# Side-chain changes in a nanobody against ER membrane protein complex subunit 2

A phenylalanine, set in a helix, stood out among the largely polar and charged residues of the site examined here. The target was ER membrane protein complex subunit 2 from Rotaria sp. Silwood1, possibly a single domain of it, and the binder was a nanobody.

Target sequence: MQSTIEKLREYCETDYRSLHEVIKLWTNVLSKCDLSILGDEKWSVLEQVFKSSLLCSNSYIARECLQQLNKYFSKTSPASITLNTMYFEFIGEFDKAKQIISTLLNDNETDDI

Starting nanobody: QVQLVESGGGLVQAGDSLRLSCAASGRTEHLYSMGWFRQAPGKERERVASIRTRDGSTDYADSVKGRFTISRDNAKRTLYLQMNTLKPEDTAVYYCAAEIVGDYYYWGQGTQVTVSS

Here is the predicted structure of the unmutated complex.
């Protein structure tokens, strides 16, 4: 677990070419483990794997990560809105993605046309 | 884009059985789960049963375990809820729900189930 986390930190910061290695670490190690032992770092690991899985066109892993992230973040938080918008755009649900992001934008433009 | 149409609701007596159906259409390949929710007058909507798309695993609210059975027919793209030994407290509008990810759902229009004592 710990050596895997150190590899993920390295990959996240440097190189798109490591994306498939991030997916391998998830598939072989992280998905089989209780990530609760990571404490708050669990959420940054899930976000890293989520983003990497989208870039690798792996909608299955992206959804599994987002399922957990959605339990952590409020639906109204900018972080949740951003992550879910990315996912819905990726799977081609553009109307849903627009509805989600509009909640954030409408708060900023409620008085104006 | 997913559309859900429920059917099978109605008025029944306590102890009776009822089977709800939900026809799903559209792009269903990205669904995480499907399930049934219900909302009684003056109460919040609550989950009744769900079935995970990947492996068919099921989950039930404690109030319905042993009485209700969720199932699906992938060829017909139809979700079922078999409700046995119905009680007056099961009276509610029942909604078919398709979970995309987390708490993001597509919803049906709902079907009324009324159980008289």
């Amino acid at each position: 677990m710990q050596s895997t986390i150190e590899k993920l930190r390295e990959y996240c910061e440097t190189d798109y070419r490591s994306l498939h290695e991030v997916i391998k670490l998830w598939t072989n190690v992280l998905s089989k483990c209780d990530l609760s032992i990571l404490g708050d770092e669990k959420w940054s690991v899930l976000e890293q794997v989520f983003k990497s899985s989208l870039l690798c066109s792996n909608s299955y892993i992206a959804r599994e990560c987002l399922q957990q992230l959605n339990k952590y973040f409020s639906k109204t938080s900018p972080a949740s809105i951003t992550l879910n918008t990315m996912y819905f755009e990726f799977i081609g649900e553009f109307d849903k993605a627009k509805q989600i992001i509009s909640t954030l934008l409408n708060d900023n433009e409620t008085d104006d046309i | 884009q997913v559309q859900l149409v429920e059917s099978g609701g109605g008025l029944v007596q306590a102890g009776d059985s009822l089977r709800l159906s939900c026809a799903a259409s559209g792009r269903t390949e990205h669904l995480y789960s499907m399930g049934w929710f219900r909302q009684a007058p003056g109460k919040e909507r609550e989950r009744v049963a769900s079935i995970r798309t990947r492996d068919g695993s099921t989950d039930y609210a404690d109030s319905v375990k042993g009485r209700f059975t969720i199932s699906r027919d992938n060829a017909k793209r139809t979700l079922y809820l078999q409700m046995n030994t119905l009680k007056p407290e099961d009276t509610a509008v029942y909604y078919c729900a398709a979970e995309i990810v987390g708490d993001y759902y597509y919803w049906g229009q709902g079907t009324q189930v009324t159980v008289s004592s």

All structures, and every verdict on whether a change helped, harmed or maintained binding, were computed rather than measured. Residues were numbered sequentially along each chain, not by an antibody scheme.

## Tyr104Phe

Tyr104Phe, in the binding loop CDR3, made the nanobody less likely to bind, by the model. Neither version could be placed reliably on the target, so no contact explained the cost of removing the hydroxyl.

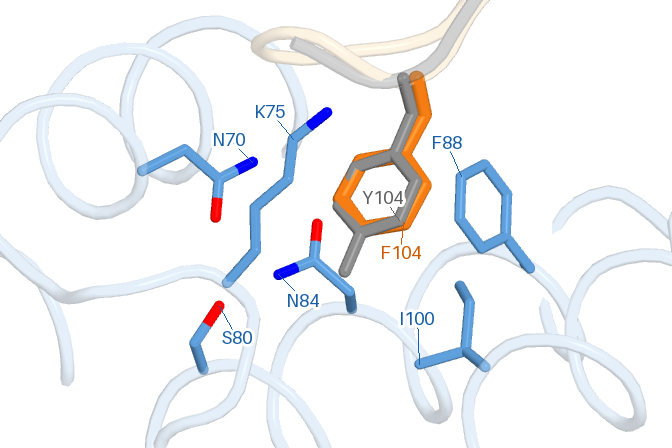
Tyr104Phe, with the old side chain in gray, the new in orange, and target residues including Asn84 and Phe88 in blue. Here and below, any dashes link polar atoms that lie close in one sampled model; some don't hold up in repeat predictions, and the text doesn't count them.

## His30Arg/Tyr32Asp/Gly102Ser

With His30Arg/Tyr32Asp/Gly102Ser, the predicted likelihood of binding was essentially unchanged. Opposite charges in CDR1 and a serine in CDR3 left the binding geometry uncertain, and the starting design was retained.

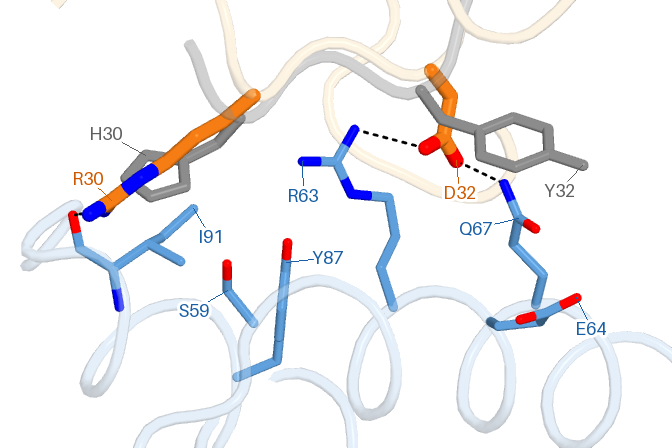
His30Arg/Tyr32Asp with target residues including Arg63, Glu64 and Gln67.

## Ile100Gly

The model rated Ile100Gly about as likely to bind as the starting design. Removing this branched CDR3 side chain produced no well-defined complex, and the change was set aside.

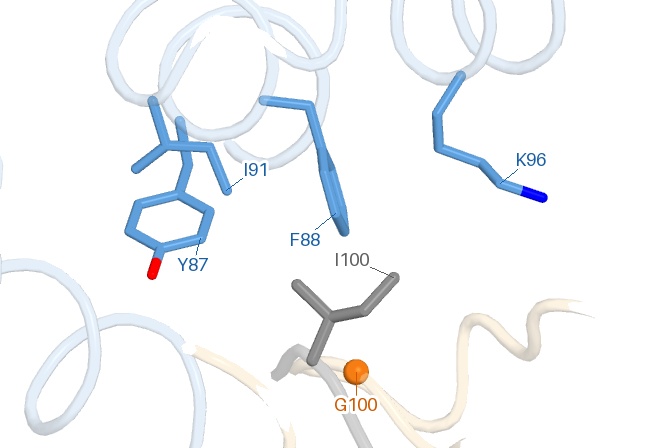
The binder's Ile100Gly with target Tyr87, Phe88, Ile91 and Lys96.

## His30Ile/Tyr32Asn/Tyr104Phe

The candidate His30Ile/Tyr32Asn/Tyr104Phe was more likely to bind, by the model, and became the best design so far. A defined interface emerged. In CDR1, Ile30 rested against target Glu93, while Asn32 only grazed target Arg63 and Gln67. In CDR3, Phe104 lay among target Lys75, Asn84, Phe88 and Ile100, a partly hydrophobic setting suited to a phenyl ring. No single change could take the credit, and since Tyr104Phe alone had been unfavorable, its value apparently depended on context.

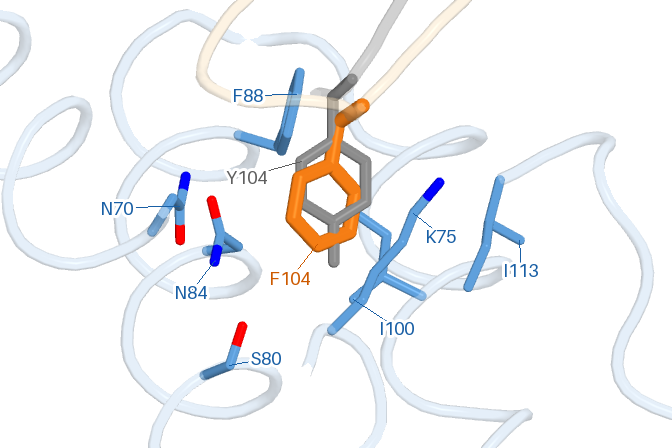
Tyr104Phe with target residues including Lys75, Asn84, Phe88 and Ile100.

## Arg27Val/Ile30Arg/Val101Leu

Predicted binding became far less likely with Arg27Val/Ile30Arg/Val101Leu, and the nanobody lost its defined placement. Its Arg27 had formed a salt bridge with target Glu93 and a hydrogen bond to the backbone of target Ile91, neither possible for a valine side chain. Ile30 had also touched that glutamate, and Val101 had nestled against target Leu66, Gln67, Tyr87 and Phe88. Lost charge pairing or crowding by leucine could have contributed, but their effects were not separated.

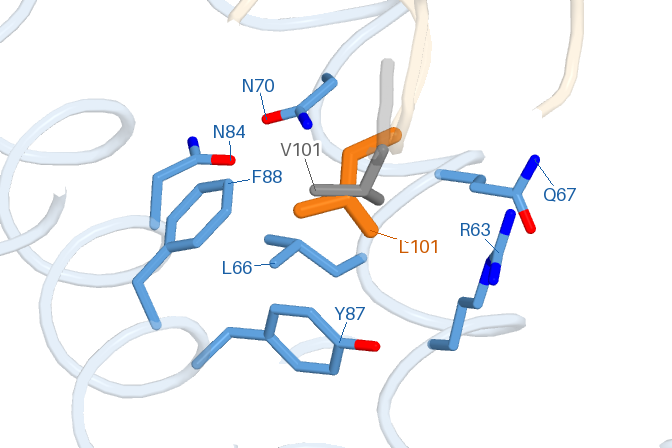
Val101Leu with target residues including Leu66, Gln67, Tyr87 and Phe88.

## Tyr106His

Tyr106His left the nanobody far less likely to bind in the model. The CDR3 tyrosine had hydrogen-bonded to target Glu93 while lying against target Lys96, whereas histidine gave no reliable complex. Its smaller ring perhaps could not reach the carboxylate and cover the lysine's aliphatic stem at once.

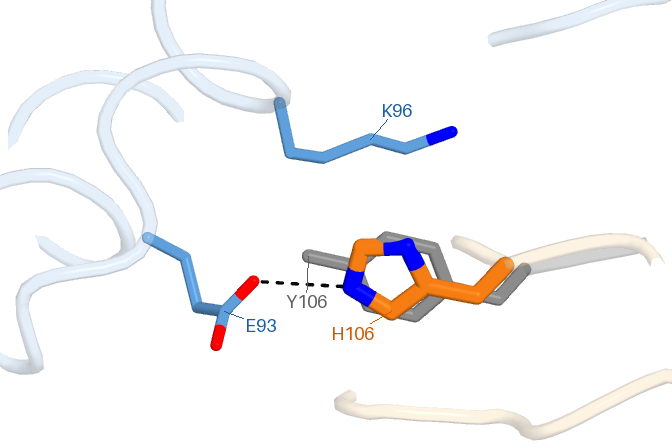
Tyr106His with target Glu93 and Lys96.

## Glu29Ser

Glu29Ser raised the computed likelihood of binding and was carried forward. Neither residue at this CDR1 position touched the target consistently, so contacts did not explain the gain. One possibility was that removing a negative charge eased the loop's approach to target Glu93.

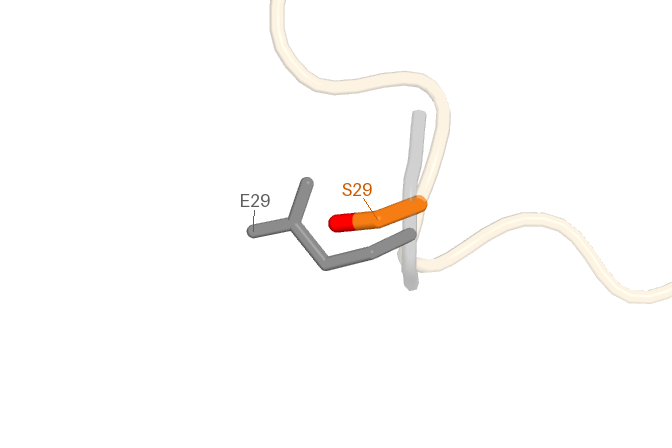
Glu29Ser, with no target residue near enough to be drawn.

## Gly102Tyr

By the model, Gly102Tyr made binding far more likely, and it joined the best design so far. Glycine had merely brushed target Gln67 and Asn70. Tyrosine packed against both and against target Lys71, while its backbone hydrogen-bonded to the same glutamine and asparagine. The ring probably covered more of the helix, and replacing flexible glycine may have steadied CDR3 for those bonds.

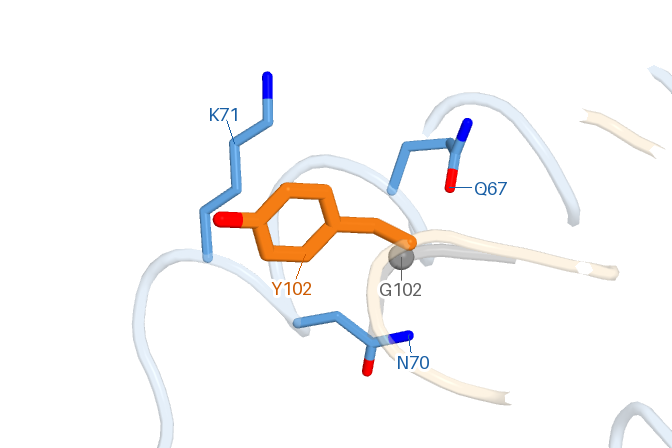
Gly102Tyr with target Gln67, Asn70 and Lys71.

## Phe104Tyr

The reversion Phe104Tyr was predicted less likely to bind than the best design so far. Tyrosine kept the contacts with target Lys75, Asn84, Phe88 and Ile100 but lost those with Asn70 and Ile113. Elsewhere, binder Asp103 gained a salt bridge to target Lys75, while the bridge from binder Arg45 to target Asp112 disappeared, as did hydrogen bonds to target Arg63. The hydroxyl seemed to be accommodated only through a less favorable fit, and phenylalanine stayed.

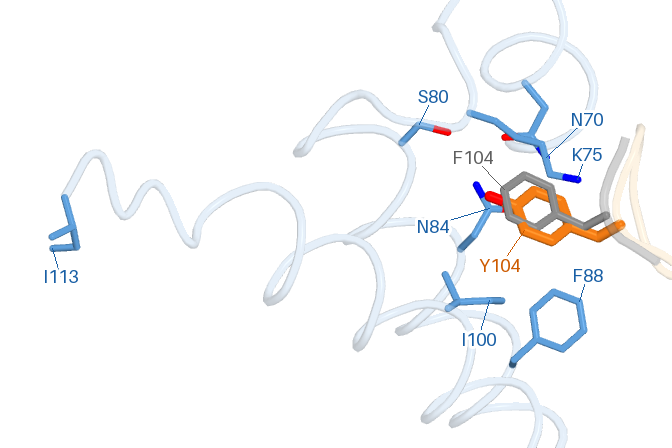
Phe104Tyr with target residues including Asn70, Phe88, Ile100 and Ile113.

## Tyr102Ile/Asp103Ile/Phe104Leu

The model judged Tyr102Ile/Asp103Ile/Phe104Leu far less likely to bind and found no dependable placement for it. The candidate lacked the rings that had covered target Gln67, Asn70, Lys71 and the Phe88 patch, as well as the aspartate whose backbone had bonded to target Lys75. Hydrophobicity alone appeared insufficient here, although no individual change could be blamed.

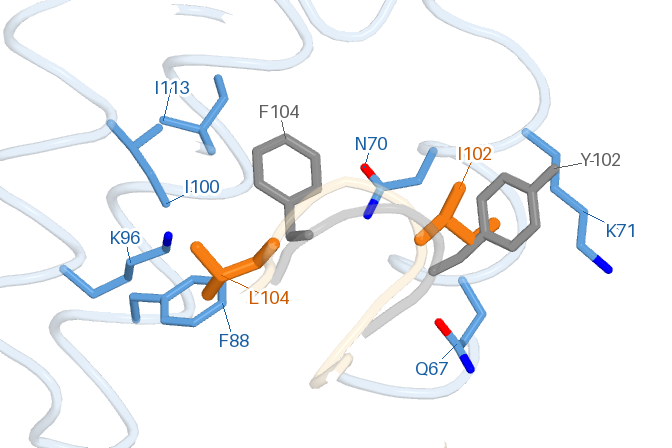
Tyr102Ile/Phe104Leu, superimposed on the earlier design's pose, with target residues including Gln67, Lys71 and Phe88.

## Asn32Asp/Phe104Ser/Tyr105Phe

Asn32Asp/Phe104Ser/Tyr105Phe sharply lowered the modelled likelihood of binding, and the nanobody shifted on the target. Asp32 turned a hydrogen bond with target Arg63 into a salt bridge and bonded to target Gln67. Ser104 hydrogen-bonded to target Lys96 but kept only Phe88 of its former packing partners, and Phe105 lacked the backbone pairing with target Ile113. Salt bridges to target Glu93 and Asp112 also vanished. The new contacts apparently could not offset these losses.

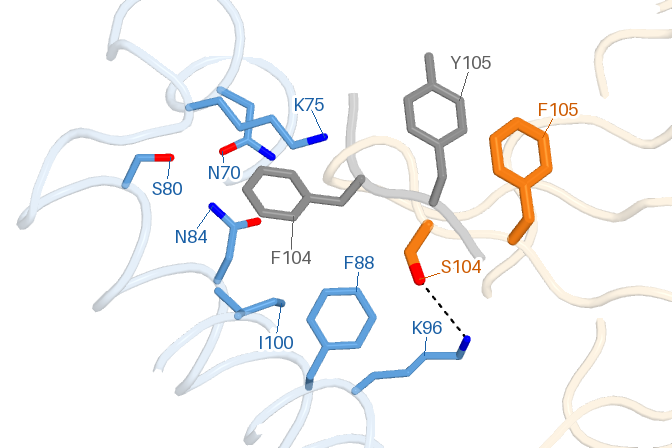
Phe104Ser/Tyr105Phe with target residues including Lys75, Phe88 and Lys96.

## Val101Asn

With Val101Asn, binding was far less likely, by the model. Valine had fitted against target Leu66, Gln67 and Phe88, whereas asparagine left the complex undefined. Because the two side chains were similar in size, the probable cost was placing a polar amide against a largely nonpolar surface.

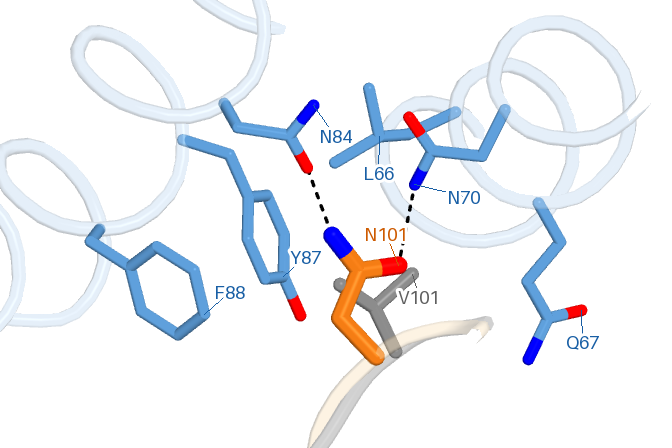
Val101Asn with target residues including Leu66, Gln67 and Phe88.

## Tyr105Trp

Tyr105Trp gave a candidate computed to be far less likely to bind. Its backbone still bonded to target Lys96 but no longer paired with that of target Ile113, and binder Val101 lost contact with target Gln67. The bulkier indole may have displaced the loop, an example of how a side chain could matter where the contacts ran through the backbone.

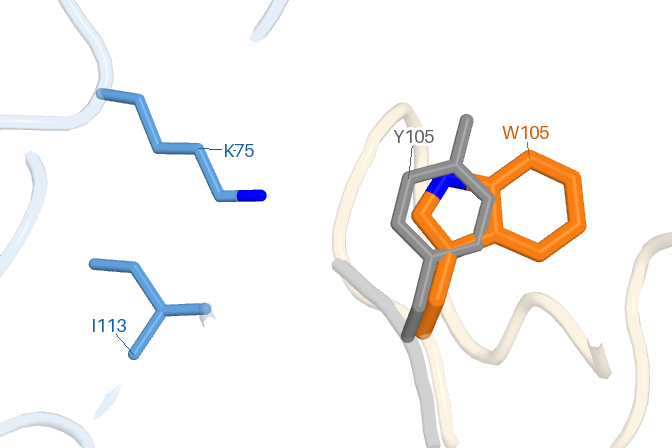
Tyr105Trp with target Lys75 and Ile113.

## Tyr106Asn

The model found Tyr106Asn less likely to bind. Asparagine preserved the hydrogen bond to target Glu93 but not the packing against target Lys96. New hydrogen bonds formed elsewhere, while binder Arg27 lost its salt bridge to that glutamate and Ile30 its packing there. Hydrogen bonding therefore seemed to be only part of the tyrosine's contribution.

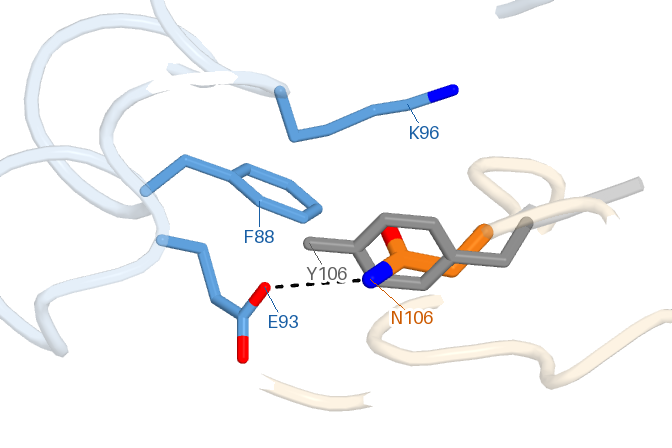
Tyr106Asn with target Phe88, Glu93 and Lys96.

## Asn32Asp/Tyr102Ser/Asp103Tyr

The predicted likelihood of binding fell steeply with Asn32Asp/Tyr102Ser/Asp103Tyr, and no trustworthy arrangement remained. The replaced residues had engaged target Arg63, Gln67, Asn70, Lys71 and Lys75. Losing the ring at binder position 102 was a plausible cause, given the earlier gain from Gly102Tyr, but the other changes could have contributed.

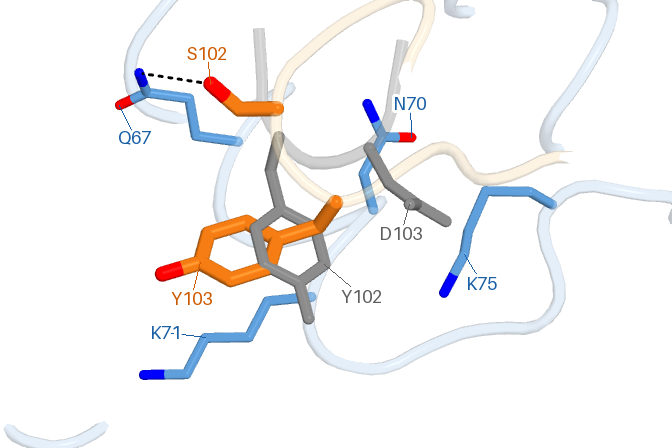
Tyr102Ser/Asp103Tyr with target Gln67, Asn70, Lys71 and Lys75.

## Tyr106Asp

Tyr106Asp made the nanobody far less likely to bind, by the model. Aspartate formed a salt bridge with target Lys96 but gave up both the packing against it and the hydrogen bond to target Glu93. Binder Arg45 also lost its bridge to target Asp112, and Phe104 its contact with target Ile113. The missing ring, perhaps with repulsion from the nearby glutamate, probably outweighed the new ion pair.

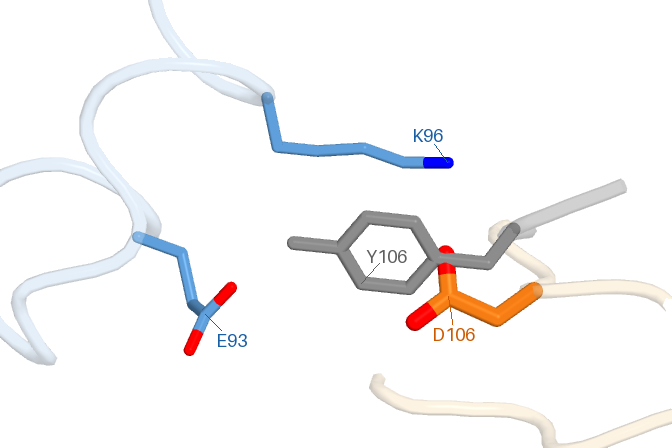
Tyr106Asp with target Glu93 and Lys96.

## Glu29Ser/His30Ile/Tyr32Asn/Gly102Tyr/Tyr104Phe

The best design overall combined these changes. It had a confidently modelled interface and was predicted far more likely to bind than the starting nanobody.

Final sequence: QVQLVESGGGLVQAGDSLRLSCAASGRTSILNSMGWFRQAPGKERERVASIRTRDGSTDYADSVKGRFTISRDNAKRTLYLQMNTLKPEDTAVYYCAAEIVYDFYYWGQGTQVTVSS

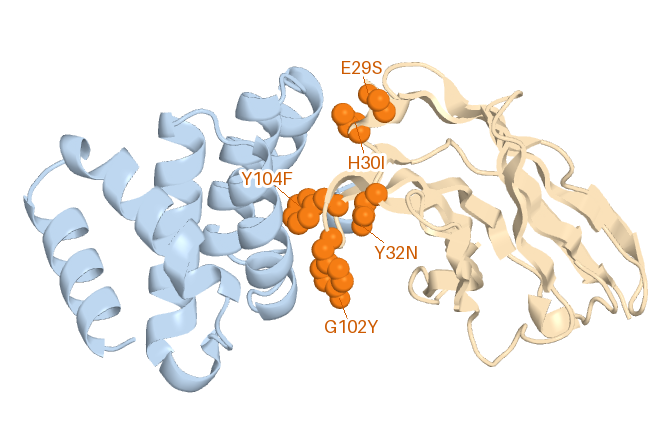
The final complex, with the target in pale blue, the binder in pale orange, and side chains differing from the start as orange spheres.

The predictions favored an interface carried by CDR3 around target Phe88. On the binder, they preferred a small hydrophobic valine at 101, a tyrosine at 102 against the neighboring helix, and phenylalanine at 104 once CDR1 had changed. Tyrosine at 105 preserved backbone pairing with the end of the target chain, and tyrosine at 106 engaged both target Glu93 and Lys96.

Around this core, binder Arg27 and Ile30 met target Glu93, Asn32 met target Arg63, and framework Arg45 and Trp107 met target Asp112, although none was tested alone. Serine was preferred to glutamate at binder position 29. The predictions argued against a polar amide at 101, extra bulk at 105, smaller polar residues at 106, and trading aromatic packing for an added salt bridge or hydrogen bond.